Variants of a minibinder against a RusA family endodeoxyribonuclease

The target was a RusA family crossover junction endodeoxyribonuclease from Carnobacterium divergens, and the sequence used may be one domain of it. The site was a helical surface of aromatic and basic side chains, together with a nearby loop.

Target sequence: MRQFTIPLEPKPQSRPRFNGITKRAYEVPAMTEYKQRVGYFVKAHFKREPLENIIGIEMAFYRSAPKTLLNAKKTRLQIEEESLRVNTKPDLDNYAKAILDALNGIVFKDDNQVAYLKLEKRYSLNPRIELKILSEHEI

Starting binder, 67 residues: QDMIENMMEYAREEHGEKAARQGGGAEEVRRLYEEYLREVRRERDLNARIELFFSYWKAAEAVLARQ

In silico complex, binder last:
């Protein structure tokens, strides 16, 4: 098992934009930059060739909380202990898609290698993404 | 902290190899790295230190792409 902490605010996969002049779809620059940063954090710590075998991935998304939740005593305490789960948009699968895209070619050659995926999202005072890469016998 | 140092170590190795292969860009990348060191020394905030690293990395990539 390899584990990584990526100290970036989680972002969901955005929809492609459309260039009306060239008639081509393209990715929003902010999303491209986010995936590049995620990839570089992982690449600098993974330090090996992409895996070619069956793997599992666990992703825990810790997002910043809105002020309304921070101003209420009960939810503030839950956020401080990272026990308050996110029950609003962005959807968890969109968070995961951006990360999977960023890991492609770094951790694995093809996302079809991922046979186990565990996802969660929580509020936190320390926004970040926690990743665990699991071998076949660990899933 | 250690994360940014690991990223910088990896970037310096990667950029050094690329500059050697194409025979150019090493001096300008070194100047960018020295500027980064001056700026990051003054910065305590983790997010700001991350931004400084990626600002350096992006500039170095652009230098090496022009070769």
């Amino acid at each position: 098992m390899r584990q990584f902490t990526i100290p970036l605010e989680p972002k969901p996969q955005s929809r492609p934009r459309f260039n009306g002049i060239t008639k081509r779809a393209y990715e929003v620059p902010a999303m491209t930059e986010y995936k590049q940063r995620v990839g570089y954090f992982v690449k600098a710590h993974f330090k090996r060739e992409p895996l070619e075998n069956i793997i599992g991935i666990e992703m825990a998304f810790y997002r910043s909380a809105p002020k309304t939740l921070l101003n209420a005593k009960k939810t503030r305490l839950q956020i401080e202990e990272e026990s308050l789960r996110v029950n609003t948009k962005p959807d968890l699968d969109n968070y995961a898609k951006a990360i999977l895209d960023a890991l492609n070619g770094i951790v694995f050659k093809d996302d079809n290698q991922v046979a186990y995926l565990k996802l969660e999202k929580r509020y936190s005072l320390n926004p970040r993404i926690e990743l665990k890469i699991l071998s076949e016998h660990e899933i | 902290q250690d994360m940014i140092e690991n990223m910088m170590e990896y970037a310096r190795e990667e950029h050094g190899e690329k500059a050697a292969r194409q025979g150019g860009g090493a001096e300008e990348v070194r100047r960018l790295y020295e500027e980064y060191l001056r700026e990051v020394r003054r910065e305590r905030d983790l997010n700001a230190r991350i931004e400084l690293f990626f600002s350096y990395w992006k500039a170095a990539e652009a230098v090496l792409a022009r070769q």

All structures and changes in binding described here were computed, and none was measured.

At the start, the binder's first helix laid Met3, Met7, Tyr10 and Ala11 across the target's Pro7, Tyr40, Phe41 and Ala44, while its Asn6 hydrogen-bonded to target His45 and its Glu14 paired with target Lys43. From the binder's third helix, Ile50, Phe53, Phe54 and Trp57 packed around the same proline and aromatic rings, and Glu51 formed a salt bridge with target Arg37.

The first variant had phenylalanine in place of Tyr10, in the first helix, and ranked better. Both rings packed against target Tyr40, Lys43 and Ala44, so the contacts did not explain the gain. Possibly the tyrosine hydroxyl paid a cost for partial burial without finding a partner. This variant became the current lead.

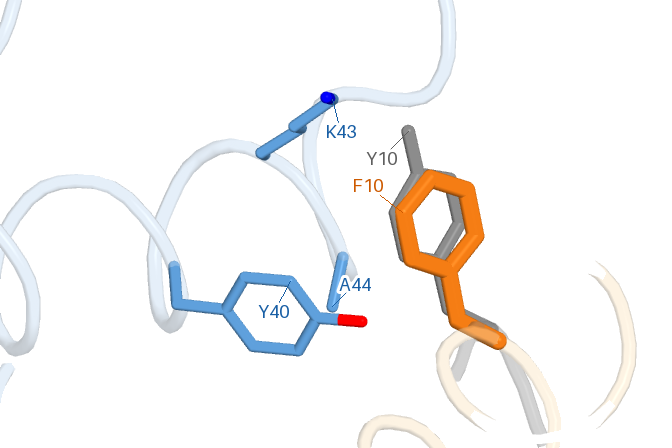
Phenylalanine (orange, new) in place of Tyr10 (gray, old), with target Tyr40, Lys43 and Ala44 in blue. The close-ups each come from a single predicted structure, whose polar contacts are dashed; only those that persist from model to model count as bonds in the text.

With glutamate in place of Asn6, also in the first helix, predicted affinity fell sharply. In the current lead the asparagine only grazed target His45, yet the variant could not be placed reliably on the target. A longer, charged side chain may have been hard to accommodate at this edge. Asn6 stayed.

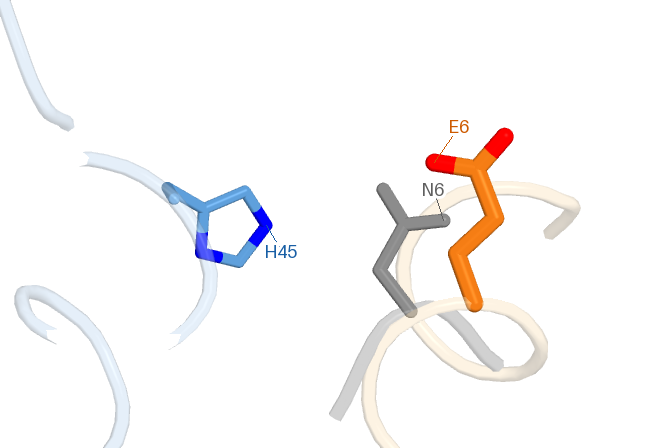
Glutamate in place of Asn6, overlaid on the earlier design's pose beside target His45.

Tyrosine in place of the binder's Met7 ranked far worse. The methionine had rested against target Phe41 and Ala44, and the model found no convincing arrangement for the variant. A rigid, bulky ring probably could not fit where the flexible chain had, and the mutation was dropped.

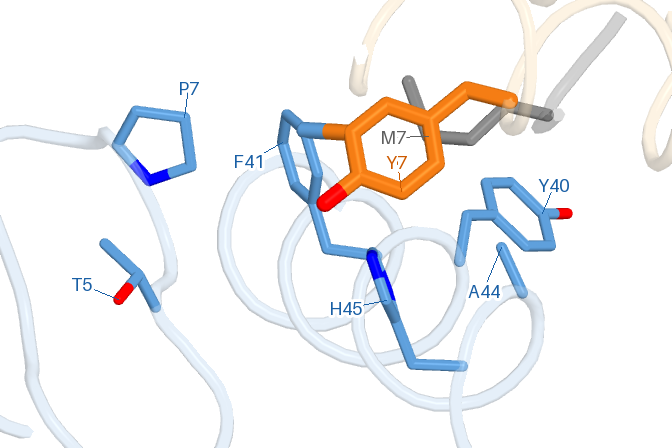
Tyrosine in place of Met7, with target residues including Tyr40, Phe41, Ala44 and His45.

Two third-helix mutations, aspartate in place of Glu51 and isoleucine in place of Phe54, made the design much less likely to bind, by the model. Glu51 had paired with target Arg37, and Phe54 had spanned target Arg37, Tyr40 and Phe41. No dependable complex emerged. Losing a broad ring from the middle of the interface was a plausible cause, though isoleucine was never tried alone. The current lead was unchanged.

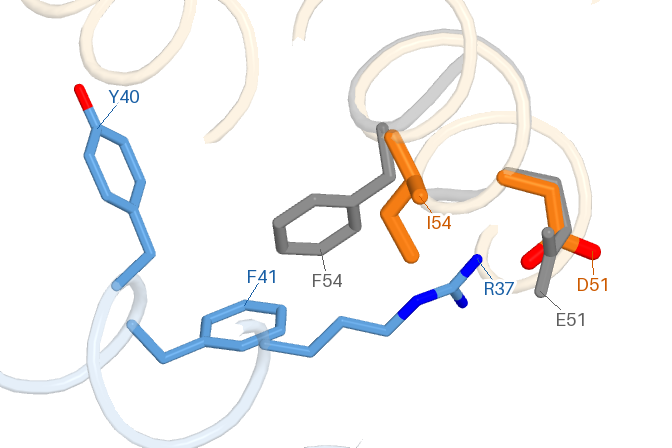
Isoleucine in place of Phe54 and aspartate in place of Glu51, overlaid on the earlier pose with target Arg37, Tyr40 and Phe41.

The next variant combined aspartate in place of Glu51 with leucine in place of Ala59, and was predicted to bind more weakly. Aspartate kept the salt bridge to target Arg37, and position 59, farther along the third helix, had no stable target contact with either side chain. The losses appeared in the first helix: Met7 left target Ala44, and both the packing of Ala11 and a hydrogen bond from Glu14 to target Tyr40 disappeared. This suggested a shift in how the binder sat. The pair was set aside.

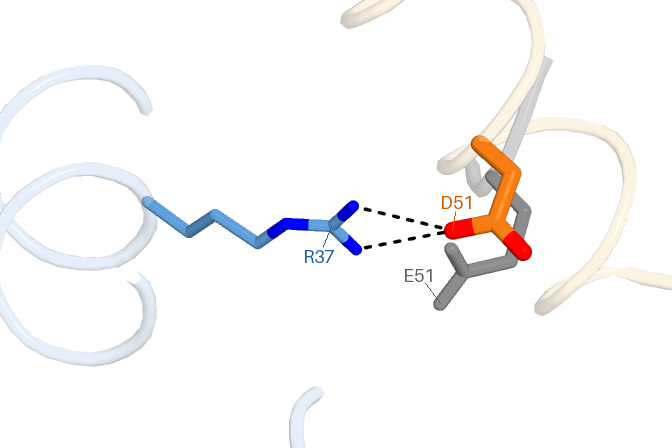
Aspartate in place of Glu51, beside target Arg37.

Tryptophan in place of Glu51, together with valine in place of Trp57, was predicted to be very harmful. One mutation removed the charge that had paired with target Arg37, and the other shrank a side chain that had lain against target Tyr40. The binding mode became uncertain, and either change could have been responsible. Neither was kept.

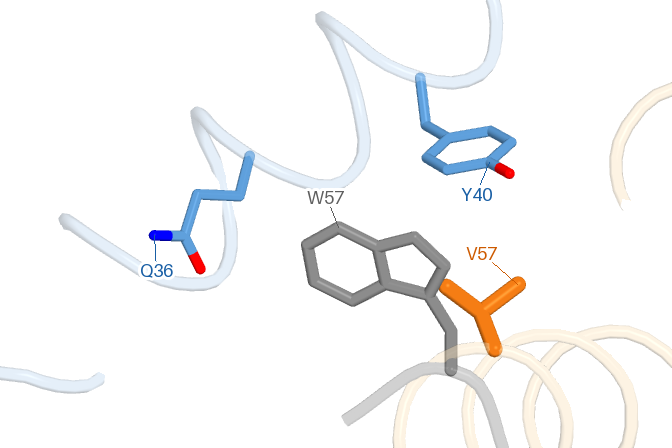
Valine in place of Trp57, with target Gln36 and Tyr40.

A variant with tyrosine in place of Leu46 and tyrosine in place of Phe54, both in the third helix, ranked far below the current lead and was discarded. Leu46 had only brushed target Pro7, whereas Phe54 had sat among target Arg37, Tyr40 and Phe41. A hydroxyl might have been crowded or poorly solvated there, but with two mutations and no trustworthy structure, that remained a guess.

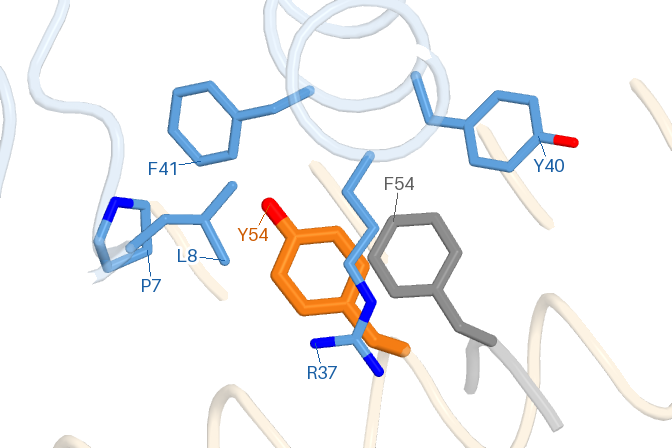
Tyrosine in place of Phe54, with target Pro7, Leu8, Arg37, Tyr40 and Phe41.

Aspartate in place of Glu51, this time alone, lowered predicted affinity. The salt bridge to target Arg37 survived, but binder Met3 lost its packing with target His45, as did binder Ala11 with target Tyr40. Aspartate is one carbon shorter, so reaching the arginine may have pulled the binder out of its former seating. The current lead retained Glu51.

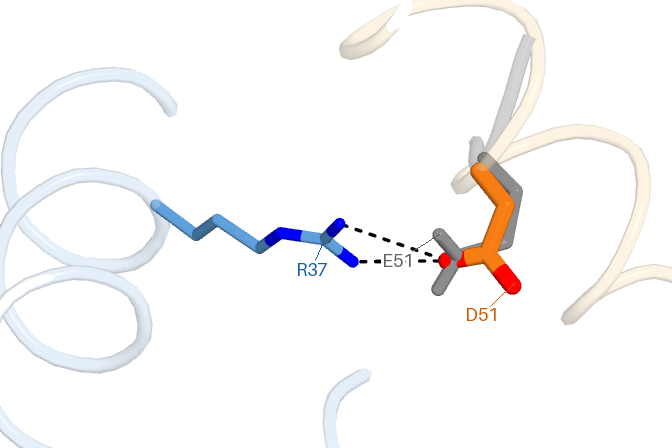
Aspartate in place of Glu51 as a single mutation, with target Arg37.

Arginine in place of Glu51 ranked far worse and was not adopted. It set a positive charge where a negative one had paired with target Arg37, and the model could no longer settle on a complex. Repulsion between the two arginines was the simplest reading.

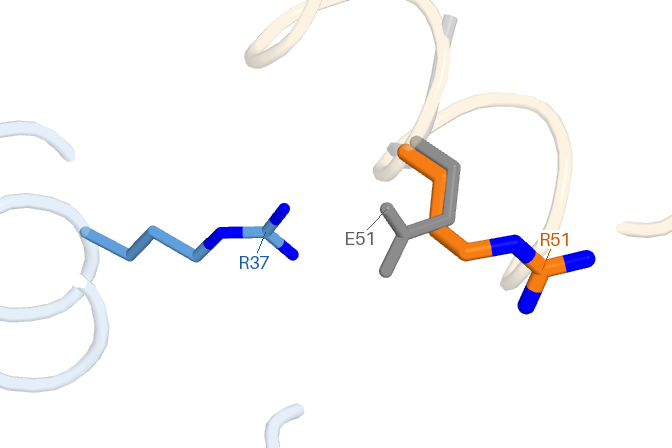
Arginine in place of Glu51, superimposed on the earlier pose next to target Arg37.

With arginine in place of Ile50 and alanine in place of Phe54, the binder was predicted to bind much more weakly. Ile50 had covered target Pro7 and Phe41, adjoining the patch under Phe54. The variant had no reliable placement, probably because it brought a charge to a nonpolar surface, removed a central ring, or both. Both original residues stayed.

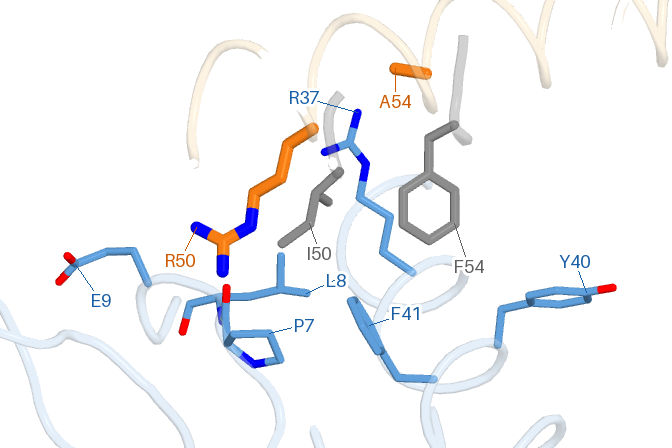
Arginine in place of Ile50 and alanine in place of Phe54, overlaid on the earlier pose with target residues including Pro7, Arg37, Tyr40 and Phe41.

Aspartate in place of Glu51, paired with lysine in place of Trp57, ranked far better. Asp51 held the salt bridge to target Arg37, and Lys57 packed against target Tyr40 as the tryptophan had. Because aspartate alone had ranked worse on the same background, the gain pointed to lysine, at least in the company of Asp51. Lysine can lay its carbon chain along an aromatic ring and offer it a positive charge, which may have suited Tyr40, although the contacts did not establish this. The variant became the current lead, carrying both mutations along with Phe10.

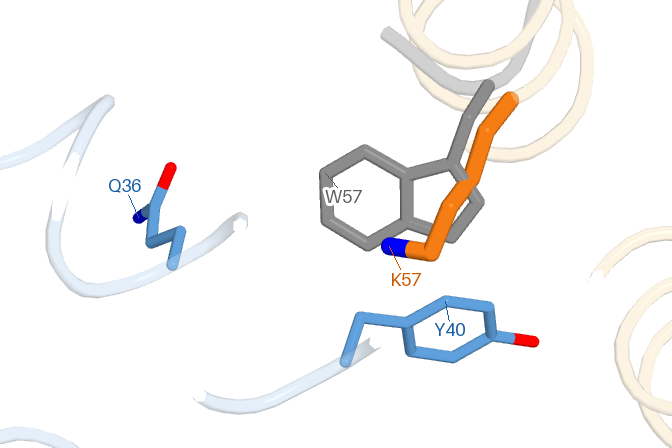
Lysine in place of Trp57, with target Gln36 and Tyr40.

Valine in place of Phe10 and asparagine in place of Lys57 together caused a large fall in predicted affinity. Val10 still touched target Tyr40 and Lys43 but no longer reached Ala44, which binder Asn6 now contacted. Asn57 packed against target Tyr40 and hydrogen-bonded to it, while the backbone hydrogen bond between binder Ala11 and that tyrosine was lost. The new contacts apparently did not make up for what was removed, but the blame could not be divided. Neither mutation was carried forward.

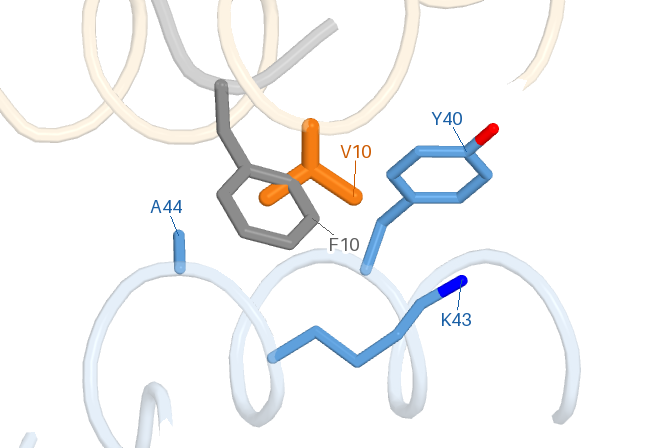
Valine in place of Phe10, with target Tyr40, Lys43 and Ala44.

Alanine in place of Lys57 left the design far less likely to bind, by the model. Alanine still touched target Tyr40, and binder Ile4 gained a contact with target Phe41, but Tyr40 lost its hydrogen bonds with the binder's Ala11 backbone and Glu14. The long lysine may have helped hold the tyrosine in position for those bonds. Lys57 stayed.

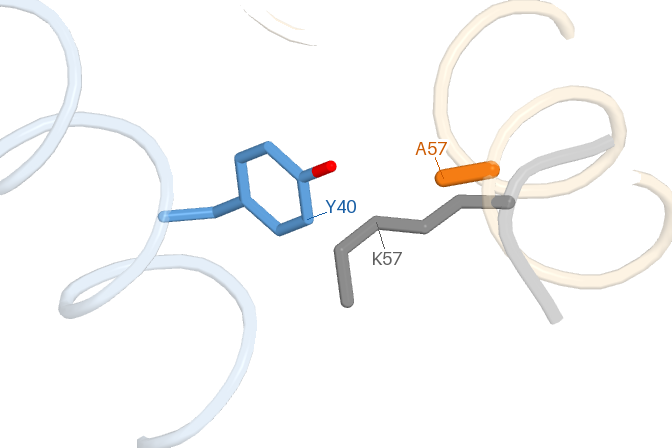
Alanine in place of Lys57, beside target Tyr40.

With valine in place of Met7, the binder was predicted to bind more tightly. Valine met the same target residues as methionine, namely Tyr40, Phe41 and Ala44, so no new contact accounted for the result. A compact side chain might have filled the space with less flexibility to lose on binding. This variant became the current lead.

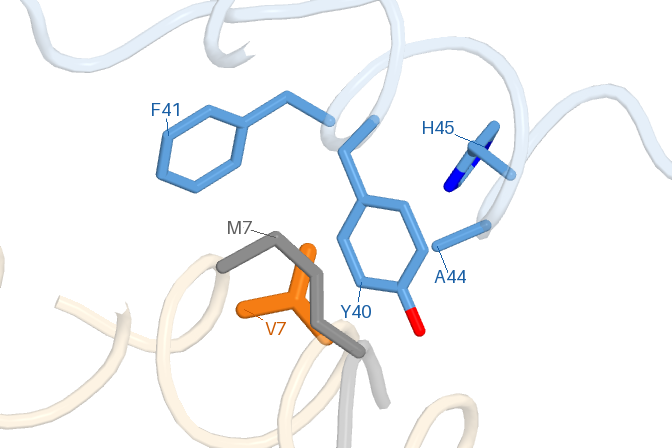
Valine in place of Met7, with target Tyr40, Phe41, Ala44 and His45.

Isoleucine in place of Phe10, combined with isoleucine in place of Glu14, ranked far worse. In the current lead Phe10 stretched across target Tyr40, Lys43, Ala44 and Lys47, and Glu14 hydrogen-bonded to Tyr40. The variant gave no credible complex. Loss of the ring, of the hydrogen-bond acceptor or of both could have explained this, and the pair was dropped.

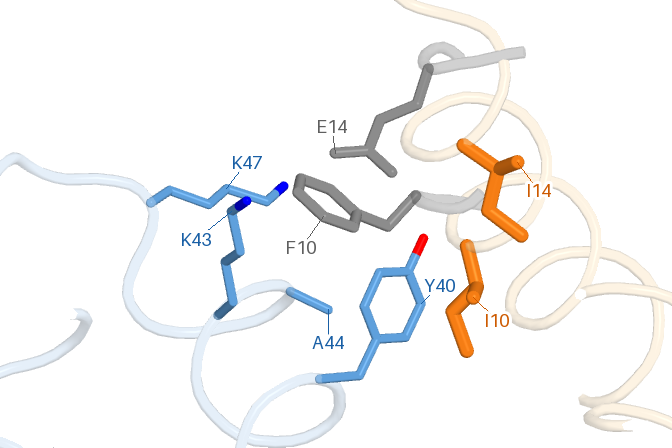
Isoleucine in place of both Phe10 and Glu14, overlaid on the earlier pose with target Tyr40, Lys43, Ala44 and Lys47.

Leucine in place of Ile50 was predicted to be harmful. Isoleucine had packed against Pro7 and Leu8 of the target's loop. Leucine kept Pro7 but traded Leu8 for target Phe41, and binder Val7 lost touch with target Ala44. Since the two side chains are the same size, the position of the branch probably mattered. Ile50 was retained.

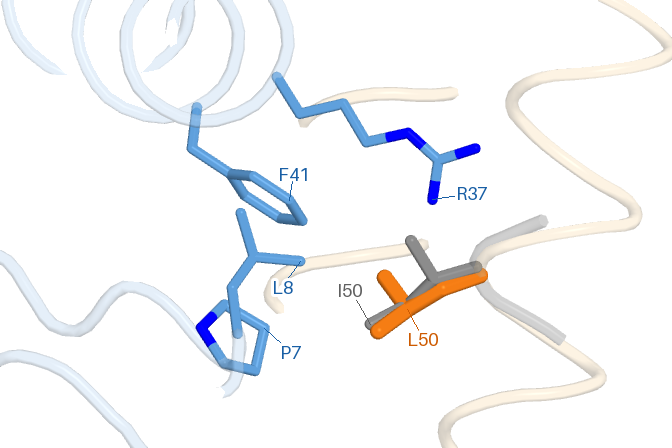
Leucine in place of Ile50, with target Pro7, Leu8, Arg37 and Phe41.

The best design overall had valine in place of Met7, phenylalanine in place of Tyr10, aspartate in place of Glu51 and lysine in place of Trp57. It ranked far better than the start, and its interface was predicted with confidence.

Final sequence: QDMIENVMEFAREEHGEKAARQGGGAEEVRRLYEEYLREVRRERDLNARIDLFFSYKKAAEAVLARQ

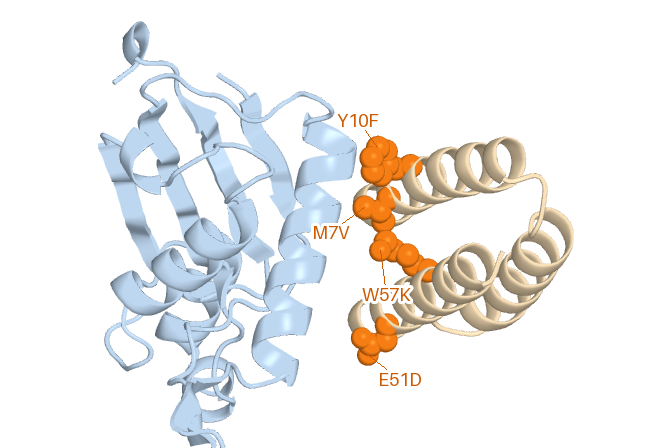
The whole final complex, with the target pale blue, the binder pale orange and the side chains that differ from the start as orange spheres.

The predictions favored a binder that surrounded target Tyr40, with packing from Val7, Phe10, Ala11, Phe53, Phe54 and Lys57, and hydrogen bonds from the Ala11 backbone and Glu14. They preferred a compact nonpolar residue at binder position 7, phenylalanine over tyrosine at 10, and lysine over tryptophan or alanine at 57. Near target Pro7, where binder Met3 also packed, isoleucine suited position 50 better than leucine. Opposite target Arg37 they favored an acid at 51, with aspartate coming out ahead only alongside Lys57. The changes to avoid, by the model, were glutamate at 6, tyrosine at 7 and arginine at 51. Every variant that replaced Phe54 or removed the ring at 10 also ranked far worse, which argued for keeping both aromatics, although each of those variants carried a second mutation.